# A nanobody against a YtkA-like domain

Our target was a YtkA-like domain-containing protein from Alphaproteobacteria.

The target sequence: MELDLSTTRPSSFKKFIVSVNSSLTPIAINKIHSWEIRVKTPDGRPVNDATITIIGGMPMHQHGMPTAPRVTKNLGQGRYLLEGMKFSMTGWWELIVQIDAGSFQDNVTFNLMLR

The starting nanobody, numbered sequentially along its chain: QVQLVESGGGLVQAGGSLRLSCAASGITIKLLDMAWYRQDPGKQRALVARINSNGRADYDDSVKGRFTISRDNAKNTVHLQMNSLKPEDTAVYYCNAPVKKGGYYYWGQGTQVTVSS

Here is the predicted structure of the unmutated complex.
């Protein structure tokens, strides 16, 4: 299976363009850290009023994340600080980001291959 | 333990209909956004339909107008009514509930839908 490892993707129903960026490069196993999530409309305008939930797991191992990451700050310009990221194993992680912004809602899936 | 059990899949001729059901236990779905995904062999699961806690539904363009996602919070179930089925709809369909505790997400075992021409 060839996985899309892009860190900027359109959401599943094309309502948003979503980018993710880890504060920890490279990501070390079992180290708590933060991500920045950027949400834009398809025409490039920032989405400043989103409620964002992230759920991660390893499809091959049926493991979830050891933590419950959450948005702790709205940084403005469509940027959100997500704290509490932690990955317990190397391998393929699937991250489903749910975005609700007023009358628009969508999901986007990101893939990580941690080595 | 959280458990999602899909049912209602099977073999159907093109143009036919199926109704998929997802029974949740160990979790109350009333406040959760629920979804159906599909998986083709060798591919990552893809979102088909999503229904939020208020009943607002969204669909992939390929199924819009043919599929309807619904929820029955009293029975703790989610459904996918699949009408005007096409061979391209052949896949394993999964129910998804975003679990809030521990960052864990939960999938059902999947139900096979096969649409013959």
């Amino acid at each position: 299976m060839e996985l899309d490892l892009s860190t900027t993707r359109p959401s599943s129903f094309k309502k948003f363009i979503v980018s993710v960026n880890s504060s920890l490069t490279p990501i070390a196993i079992n180290k708590i850290h933060s991500w920045e999530i950027r949400v834009k409309t398809p025409d490039g305008r920032p989405v400043n009023d989103a409620t964002i939930t992230i759920i991660g797991g390893m499809p091959m191992h049926q493991h979830g994340m050891p933590t419950a990451p959450r948005v702790t700050k709205n940084l403005g310009q469509g940027r959100y600080l997500l704290e509490g990221m932690k990955f317990s194993m190397t391998g393929w992680w699937e991250l489903i980001v749910q975005i609700d912004a007023g009358s628009f809602q969508d999901n986007v899936t990101f893939n990580l291959m941690l080595r | 333990q959280v458990q999602l059990v899909e049912s209602g899949g099977g073999l159907v001729q093109a143009g036919g209909s199926l109704r998929l059901s997802c029974a949740a236990s160990g979790i109350t779905i009333k406040l959760l956004d629920m979804a159906w995904y599909r998986q083709d062999p060798g591919k990552q699961r893809a979102l088909v339909a999503r229904i939020n806690s208020n009943g607002r539904a969204d669909y992939d363009d390929s199924v819009k107008g043919r599929f309807t996602i619904s929820r029955d919070n009293a029975k703790n179930t989610v459904h996918l009514q699949m009408n005007s089925l096409k061979p391209e709809d052949t896949a394993v369909y999964y129910c998804n509930a975003p679990v809030k505790k521990g960052g864990y997400y939960y999938w059902g075992q999947g139900t096979q839908v096969t649409v013959s021409s």

Every structure and change in binding here was computed by a model, not measured.

## CDR2 and CDR3

We began with two substitutions in the binder, D to Y at position 58 in CDR2 and G to L at position 102 in CDR3. D58 lay against target F13, formed a salt bridge with K15 and hydrogen-bonded to Q105, while G102 grazed target M65, T67 and A68.

According to the prediction, this variant bound far worse than the starting design, which remained the current lead. No reliable pose emerged. Either bulky newcomer might have been hard to accommodate.

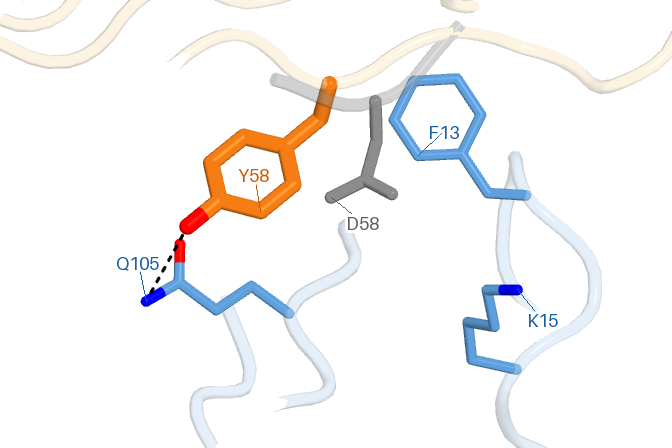
D to Y at binder position 58 beside target F13, K15 and Q105, with the old side chain gray, the new one orange and target residues blue. Throughout, dashed lines are the polar contacts of just the one model drawn; the text goes by what most predictions agree on, which may be fewer bonds.

Next came D to M at position 58, with P to L at position 98 in CDR3, where the proline rested on target I55 and Q98.

The predicted effect on binding was strongly negative, again without a trustworthy pose. Proline restrains a backbone, so losing it may have altered the loop, but we could not separate the two substitutions.

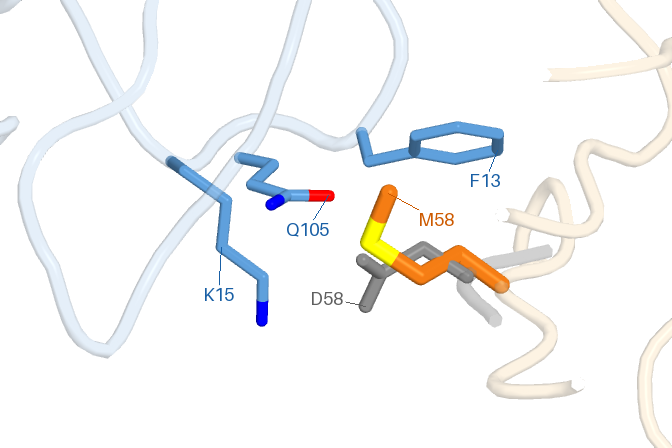
D to M at binder position 58, with target F13, K15 and Q105.

Then we had Y to F at position 104, a CDR3 residue that only brushed target I55, Q62, H63 and G64.

For this variant, the modelled interface bound better, and it became the current lead. F104 itself merely grazed target I55. Elsewhere, binder R50 gained contact with target Q98 as binder P98 lost it, and binder Y105 reached target P59. Removing the hydroxyl may have let the loop settle differently, though the contacts offered no clear explanation.

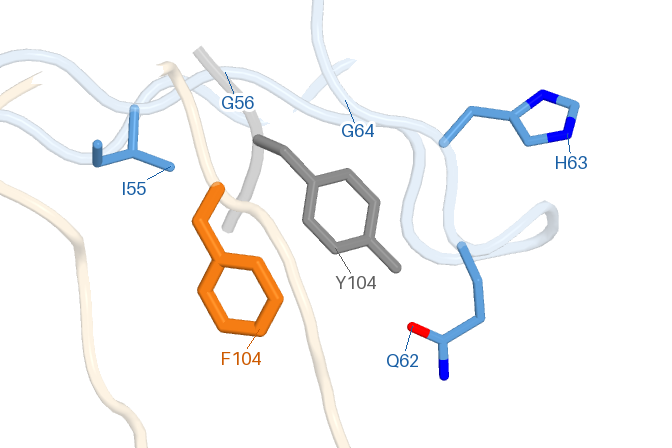
Y to F at binder position 104, with target I55, G56, Q62, H63 and G64.

Back in CDR2, we had R to N at position 56 and Y to N at position 59. R56 touched target S103 and hydrogen-bonded to its backbone, while Y59 barely reached target F13.

Per the model, the pair probably impaired recognition severely, and we kept the current lead. There was no dependable pose to tell us why.

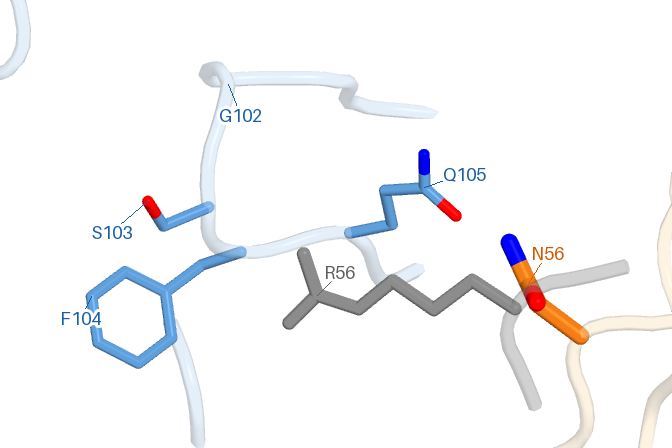
R to N at binder position 56, with target G102, S103, F104 and Q105.

## The strand around target G56 and the face around Q98

The next substitution was Y to H at position 105. This CDR3 tyrosine lay across target I55, G56, G57, M58 and P59 and hydrogen-bonded to E94.

According to the prediction, the variant bound worse than the current lead. Histidine touched only target I55 and I96, and neighboring contacts rearranged. Glycines leave a flat surface that suits a broad ring, so the likely cost was uncovering that patch and losing the bond to E94, with nothing taking over.

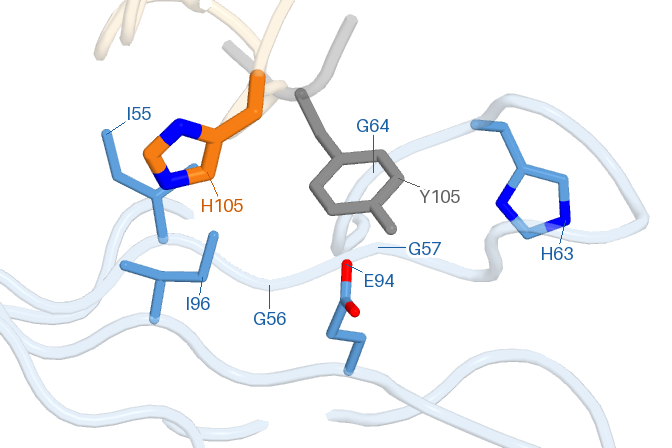
Y to H at binder position 105, with target I55, G56, G57, H63, E94 and I96.

We then had D to S at position 33 in CDR1, with G to S at position 103 in CDR3. D33 hydrogen-bonded to target Q98 but sat near the like charge of target D100. G103 skimmed target I55 and G64.

The computed effect on binding was positive, and both serines went into the current lead. Binder S33 barely met target Q98, binder S103 settled against target M65, and binder R50 gained a hydrogen bond to the backbone of target I99. Relief of charge repulsion was a plausible reason, as was the added packing.

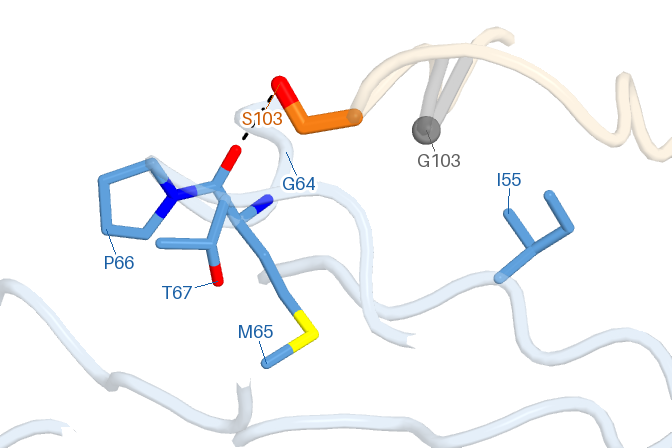
G to S at binder position 103, with target I55, G64, M65, P66 and T67.

Now consider D to S at position 58 with Y to P at position 105. D58 still engaged target F13, K15 and Q105, and Y105 covered the glycine patch, reached target Q62 and H63, and bonded to E94.

For this variant, the interface was predicted to bind better, making it the current lead. Binder S58 gave up the salt bridge but kept target F13 and the hydrogen bond to Q105. P105 hardly touched the target, yet next door, binder Y106 lay over target G56, G57 and P59 and bonded to E94. Perhaps proline favored a loop shape that let this neighbor take over, although the serine may also have contributed.

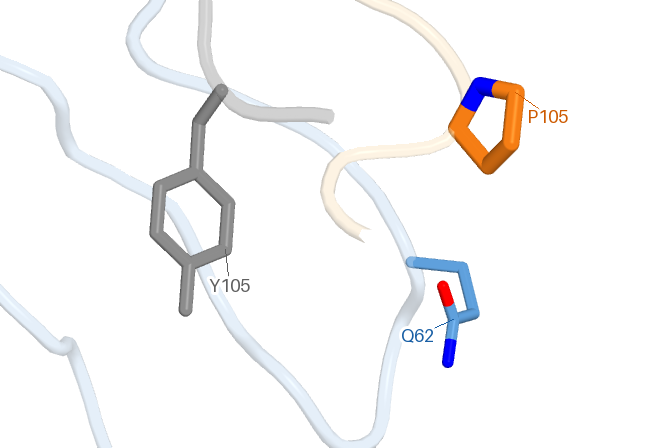
Y to P at binder position 105 near target Q62, with the old binder superimposed on the new pose.

## CDR2 and the strand around target Q105

Next were R to F at position 50 and I to L at position 51. R50 formed a salt bridge with target D100, lay against Q98, and hydrogen-bonded to Q105, N107 and the backbones of I99 and D106. I51 grazed target Q105.

Per the model, this pair probably left recognition about the same, so the current lead stayed. F50 lay against target Q98, Q105 and N107, and L51 made no lasting contact. Binder S33 picked up a hydrogen bond to target Q98, and binder N52 to target D100 and Q105. Together with the ring's packing, these apparently made up for the arginine.

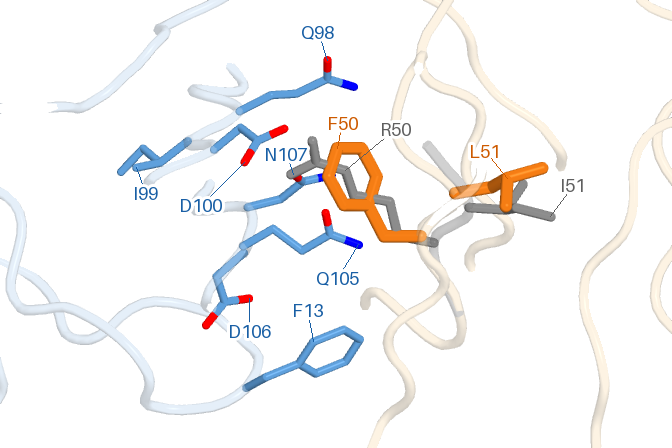
R to F at binder position 50 and I to L at 51, with target F13, Q98, D100, Q105 and N107.

Then came R to L at position 56. The arginine now rested on target S103 and used its own backbone to bond to target Q105.

According to the prediction, the variant bound much like the current lead, which we retained. Leucine kept both interactions, suggesting that neither needed a positive charge.

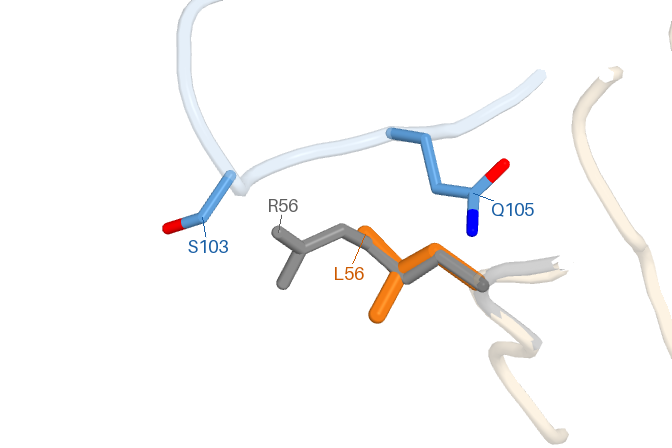
R to L at binder position 56, with target S103 and Q105.

## The edges of the site and the start of CDR3

We moved to S to G at position 33 and F to L at position 104. S33 lightly touched target Q98 and Q105, and F104 lightly touched target Q62, H63 and G64.

The predicted effect on binding was neutral, and neither was carried forward. G33 still grazed target Q98, and L104 leaned on target H63. Both positions seemed peripheral enough to accept a smaller residue.

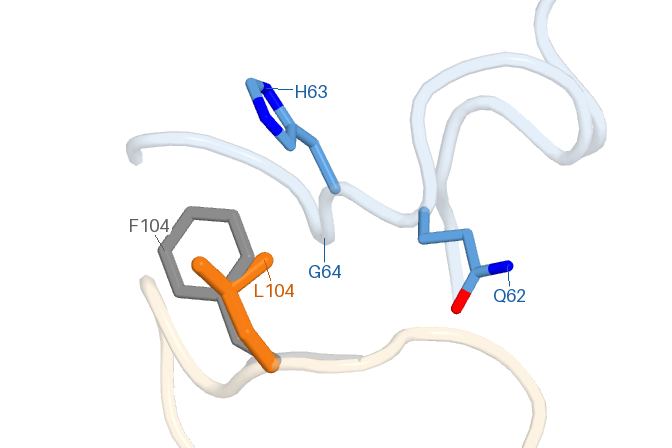
F to L at binder position 104, with target Q62, H63 and G64.

The following variant combined Y to N at position 59 with A to L at position 97. Y59 only brushed target F13, and A97, in CDR3, only brushed target I55.

For this variant, the modelled interface bound far worse than the current lead. Neither new residue held a steady contact, and the pose shifted: binder Q44 lost its packing against target W92 and E94, and binder K101 left target T67. The old residues may have mattered by supporting the nanobody's own shape.

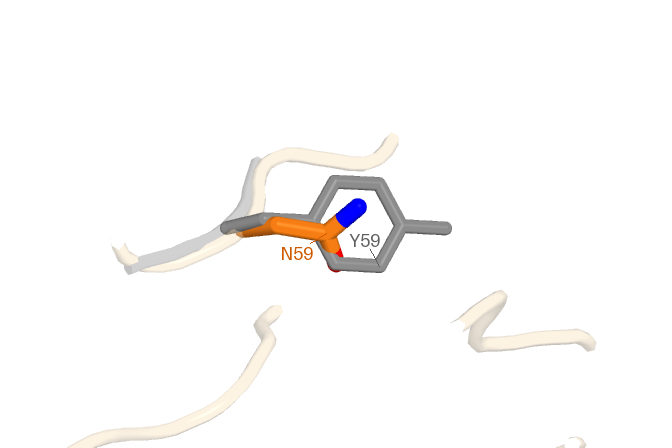
Y to N at binder position 59, with the old binder superimposed on the new pose and no target residue near enough to draw.

We also had A to F at position 97 with P to S at position 98. The alanine grazed target I55, and the proline sat against it.

Per the model, these probably impaired recognition greatly, and the current lead stood. F97 reached target I55, but S98 had no stable contact. The pose moved, and binder R50 lost contacts with target Q98 and Q105. Added bulk or the missing proline could have redirected CDR3.

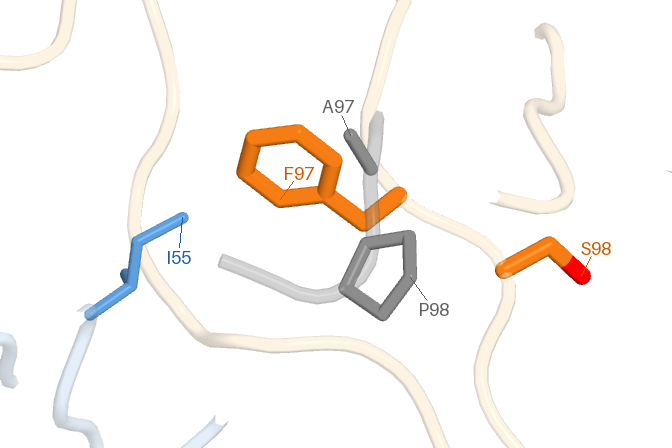
A to F at binder position 97 and P to S at 98 near target I55, with the old binder superimposed on the new pose.

In CDR1, we had S to Y at position 33, where serine just reached target Q98 and Q105.

According to the prediction, this variant bound worse than the current lead. Tyrosine did pack against target Q98, but binder R50 lost its hydrogen bond to target Q105, and binder K101 lost target T67. Since serine and glycine had both been accommodated, the ring probably crowded this spot.

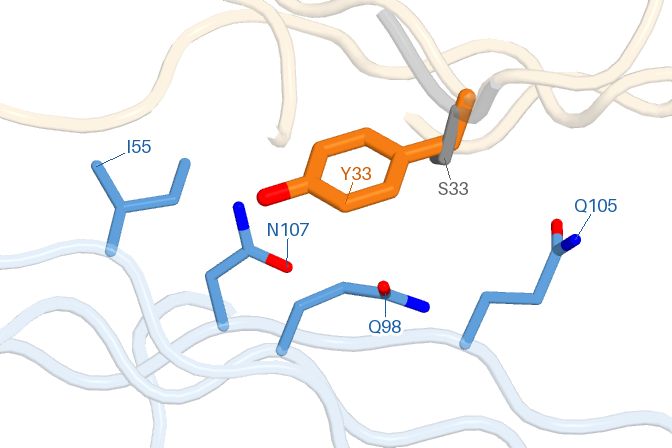
S to Y at binder position 33, with target I55, Q98, Q105 and N107.

## CDR3 between target E94 and T67

Next we had S to M at position 58 and Y to M at position 106. S58 touched target F13 and bonded to Q105. Y106 covered target G56, G57, P59, Q62 and H63 and bonded to E94.

The computed effect on binding was neutral, leaving the current lead in place. Both hydrogen bonds disappeared, but binder M58 lay along target F13, K15 and Q105, and M106 along target I55, G57, E94 and I96. Binder F104 also gained a backbone bond to target G64, so these new contacts plausibly compensated. The tolerance of methionine at 58 also cast suspicion on its earlier partner, P to L at position 98, although the background had changed.

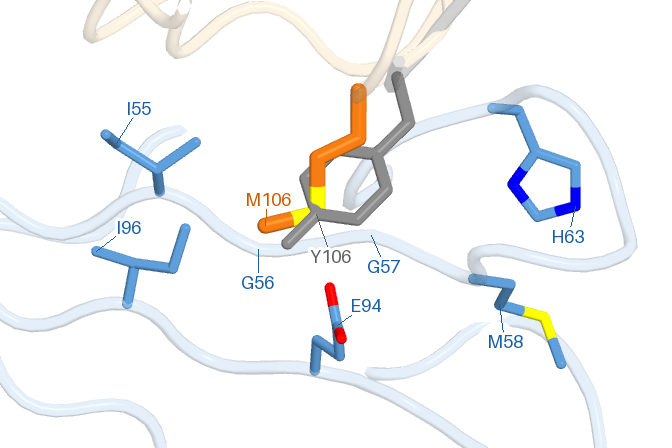
Y to M at binder position 106, with target I55, G56, G57, M58, E94 and I96.

Then came Y to W at position 106, replacing that same tyrosine over the glycine patch.

For this variant, the interface was predicted to bind about as well as the current lead, which we kept. Tryptophan preserved the bond to target E94 and extended to target I55, M58 and I96, while binder R50 lost its packing on target Q98. Tyrosine may already have covered the patch adequately.

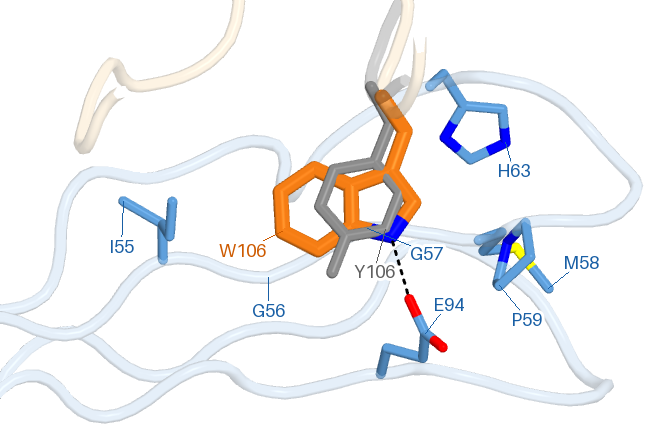
Y to W at binder position 106, with target I55, G56, G57, M58, P59, H63 and E94.

We turned to K to H at position 101 and F to T at position 104. K101 rested on target T67, and F104 skimmed target Q62, H63 and G64.

Per the model, the pair probably left recognition intact, and neither was adopted. H101 touched target T67 and A68, and T104 stayed in faint contact with target Q62 and H63. This edge apparently needed neither lysine's charge nor phenylalanine's ring.

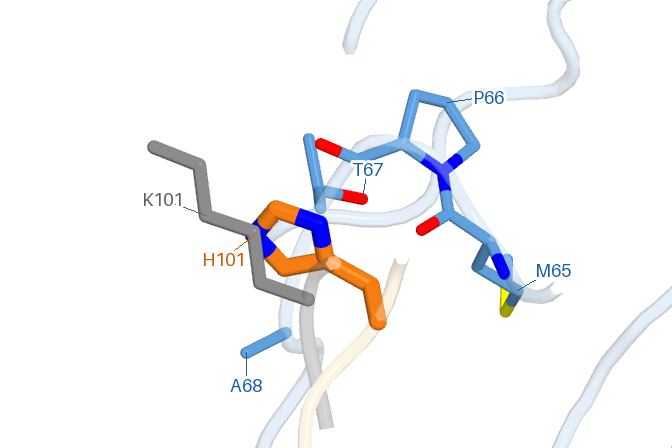
K to H at binder position 101, with target M65, P66, T67 and A68.

## What the target wants

The best design overall carried D to S at positions 33 and 58, G to S at 103, Y to F at 104 and Y to P at 105. It was predicted to bind far better than the starting nanobody, with a confidently modelled interface.

Its sequence: QVQLVESGGGLVQAGGSLRLSCAASGITIKLLSMAWYRQDPGKQRALVARINSNGRASYDDSVKGRFTISRDNAKNTVHLQMNSLKPEDTAVYYCNAPVKKGSFPYWGQGTQVTVSS

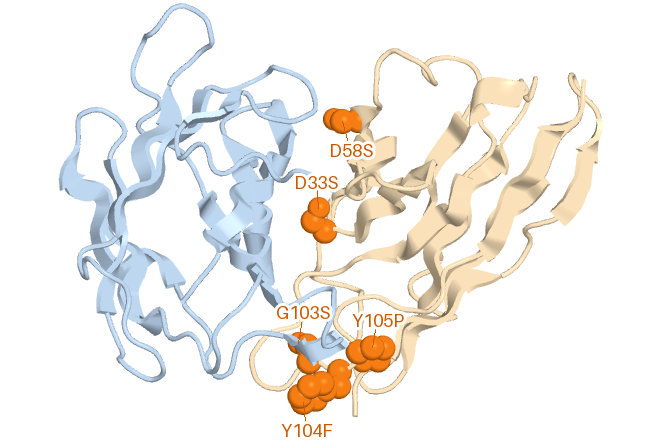
The final complex, with the target pale blue, the binder pale orange and the side chains that differ from the start as orange spheres.

So what did the predictions favor? They favored a large side chain over the patch around target G56, G57 and E94. Tyrosine at binder position 106 supplied it, with tryptophan comparable and methionine tolerated in a paired variant. Along the strand around target Q105, they favored arginine at binder position 50, though phenylalanine could stand in, and accepted serine or methionine at 58 and arginine or leucine at 56. Near target Q98 and D100, they favored a small, uncharged residue at binder position 33.

The framework also carried the interface, though it was never varied: binder Q44 met target W92, E94 and N111, Y37 bonded to target N107, L47 lay on target F13, and W107 engaged target Q62, E94 and I96. Binder positions 101 and 104 were more forgiving.

The predictions argued against tyrosine at binder position 33 and against leaving the glycine patch uncovered. They also favored keeping binder Y59, A97 and P98. None was changed alone, but every variant that altered one was predicted to bind far worse.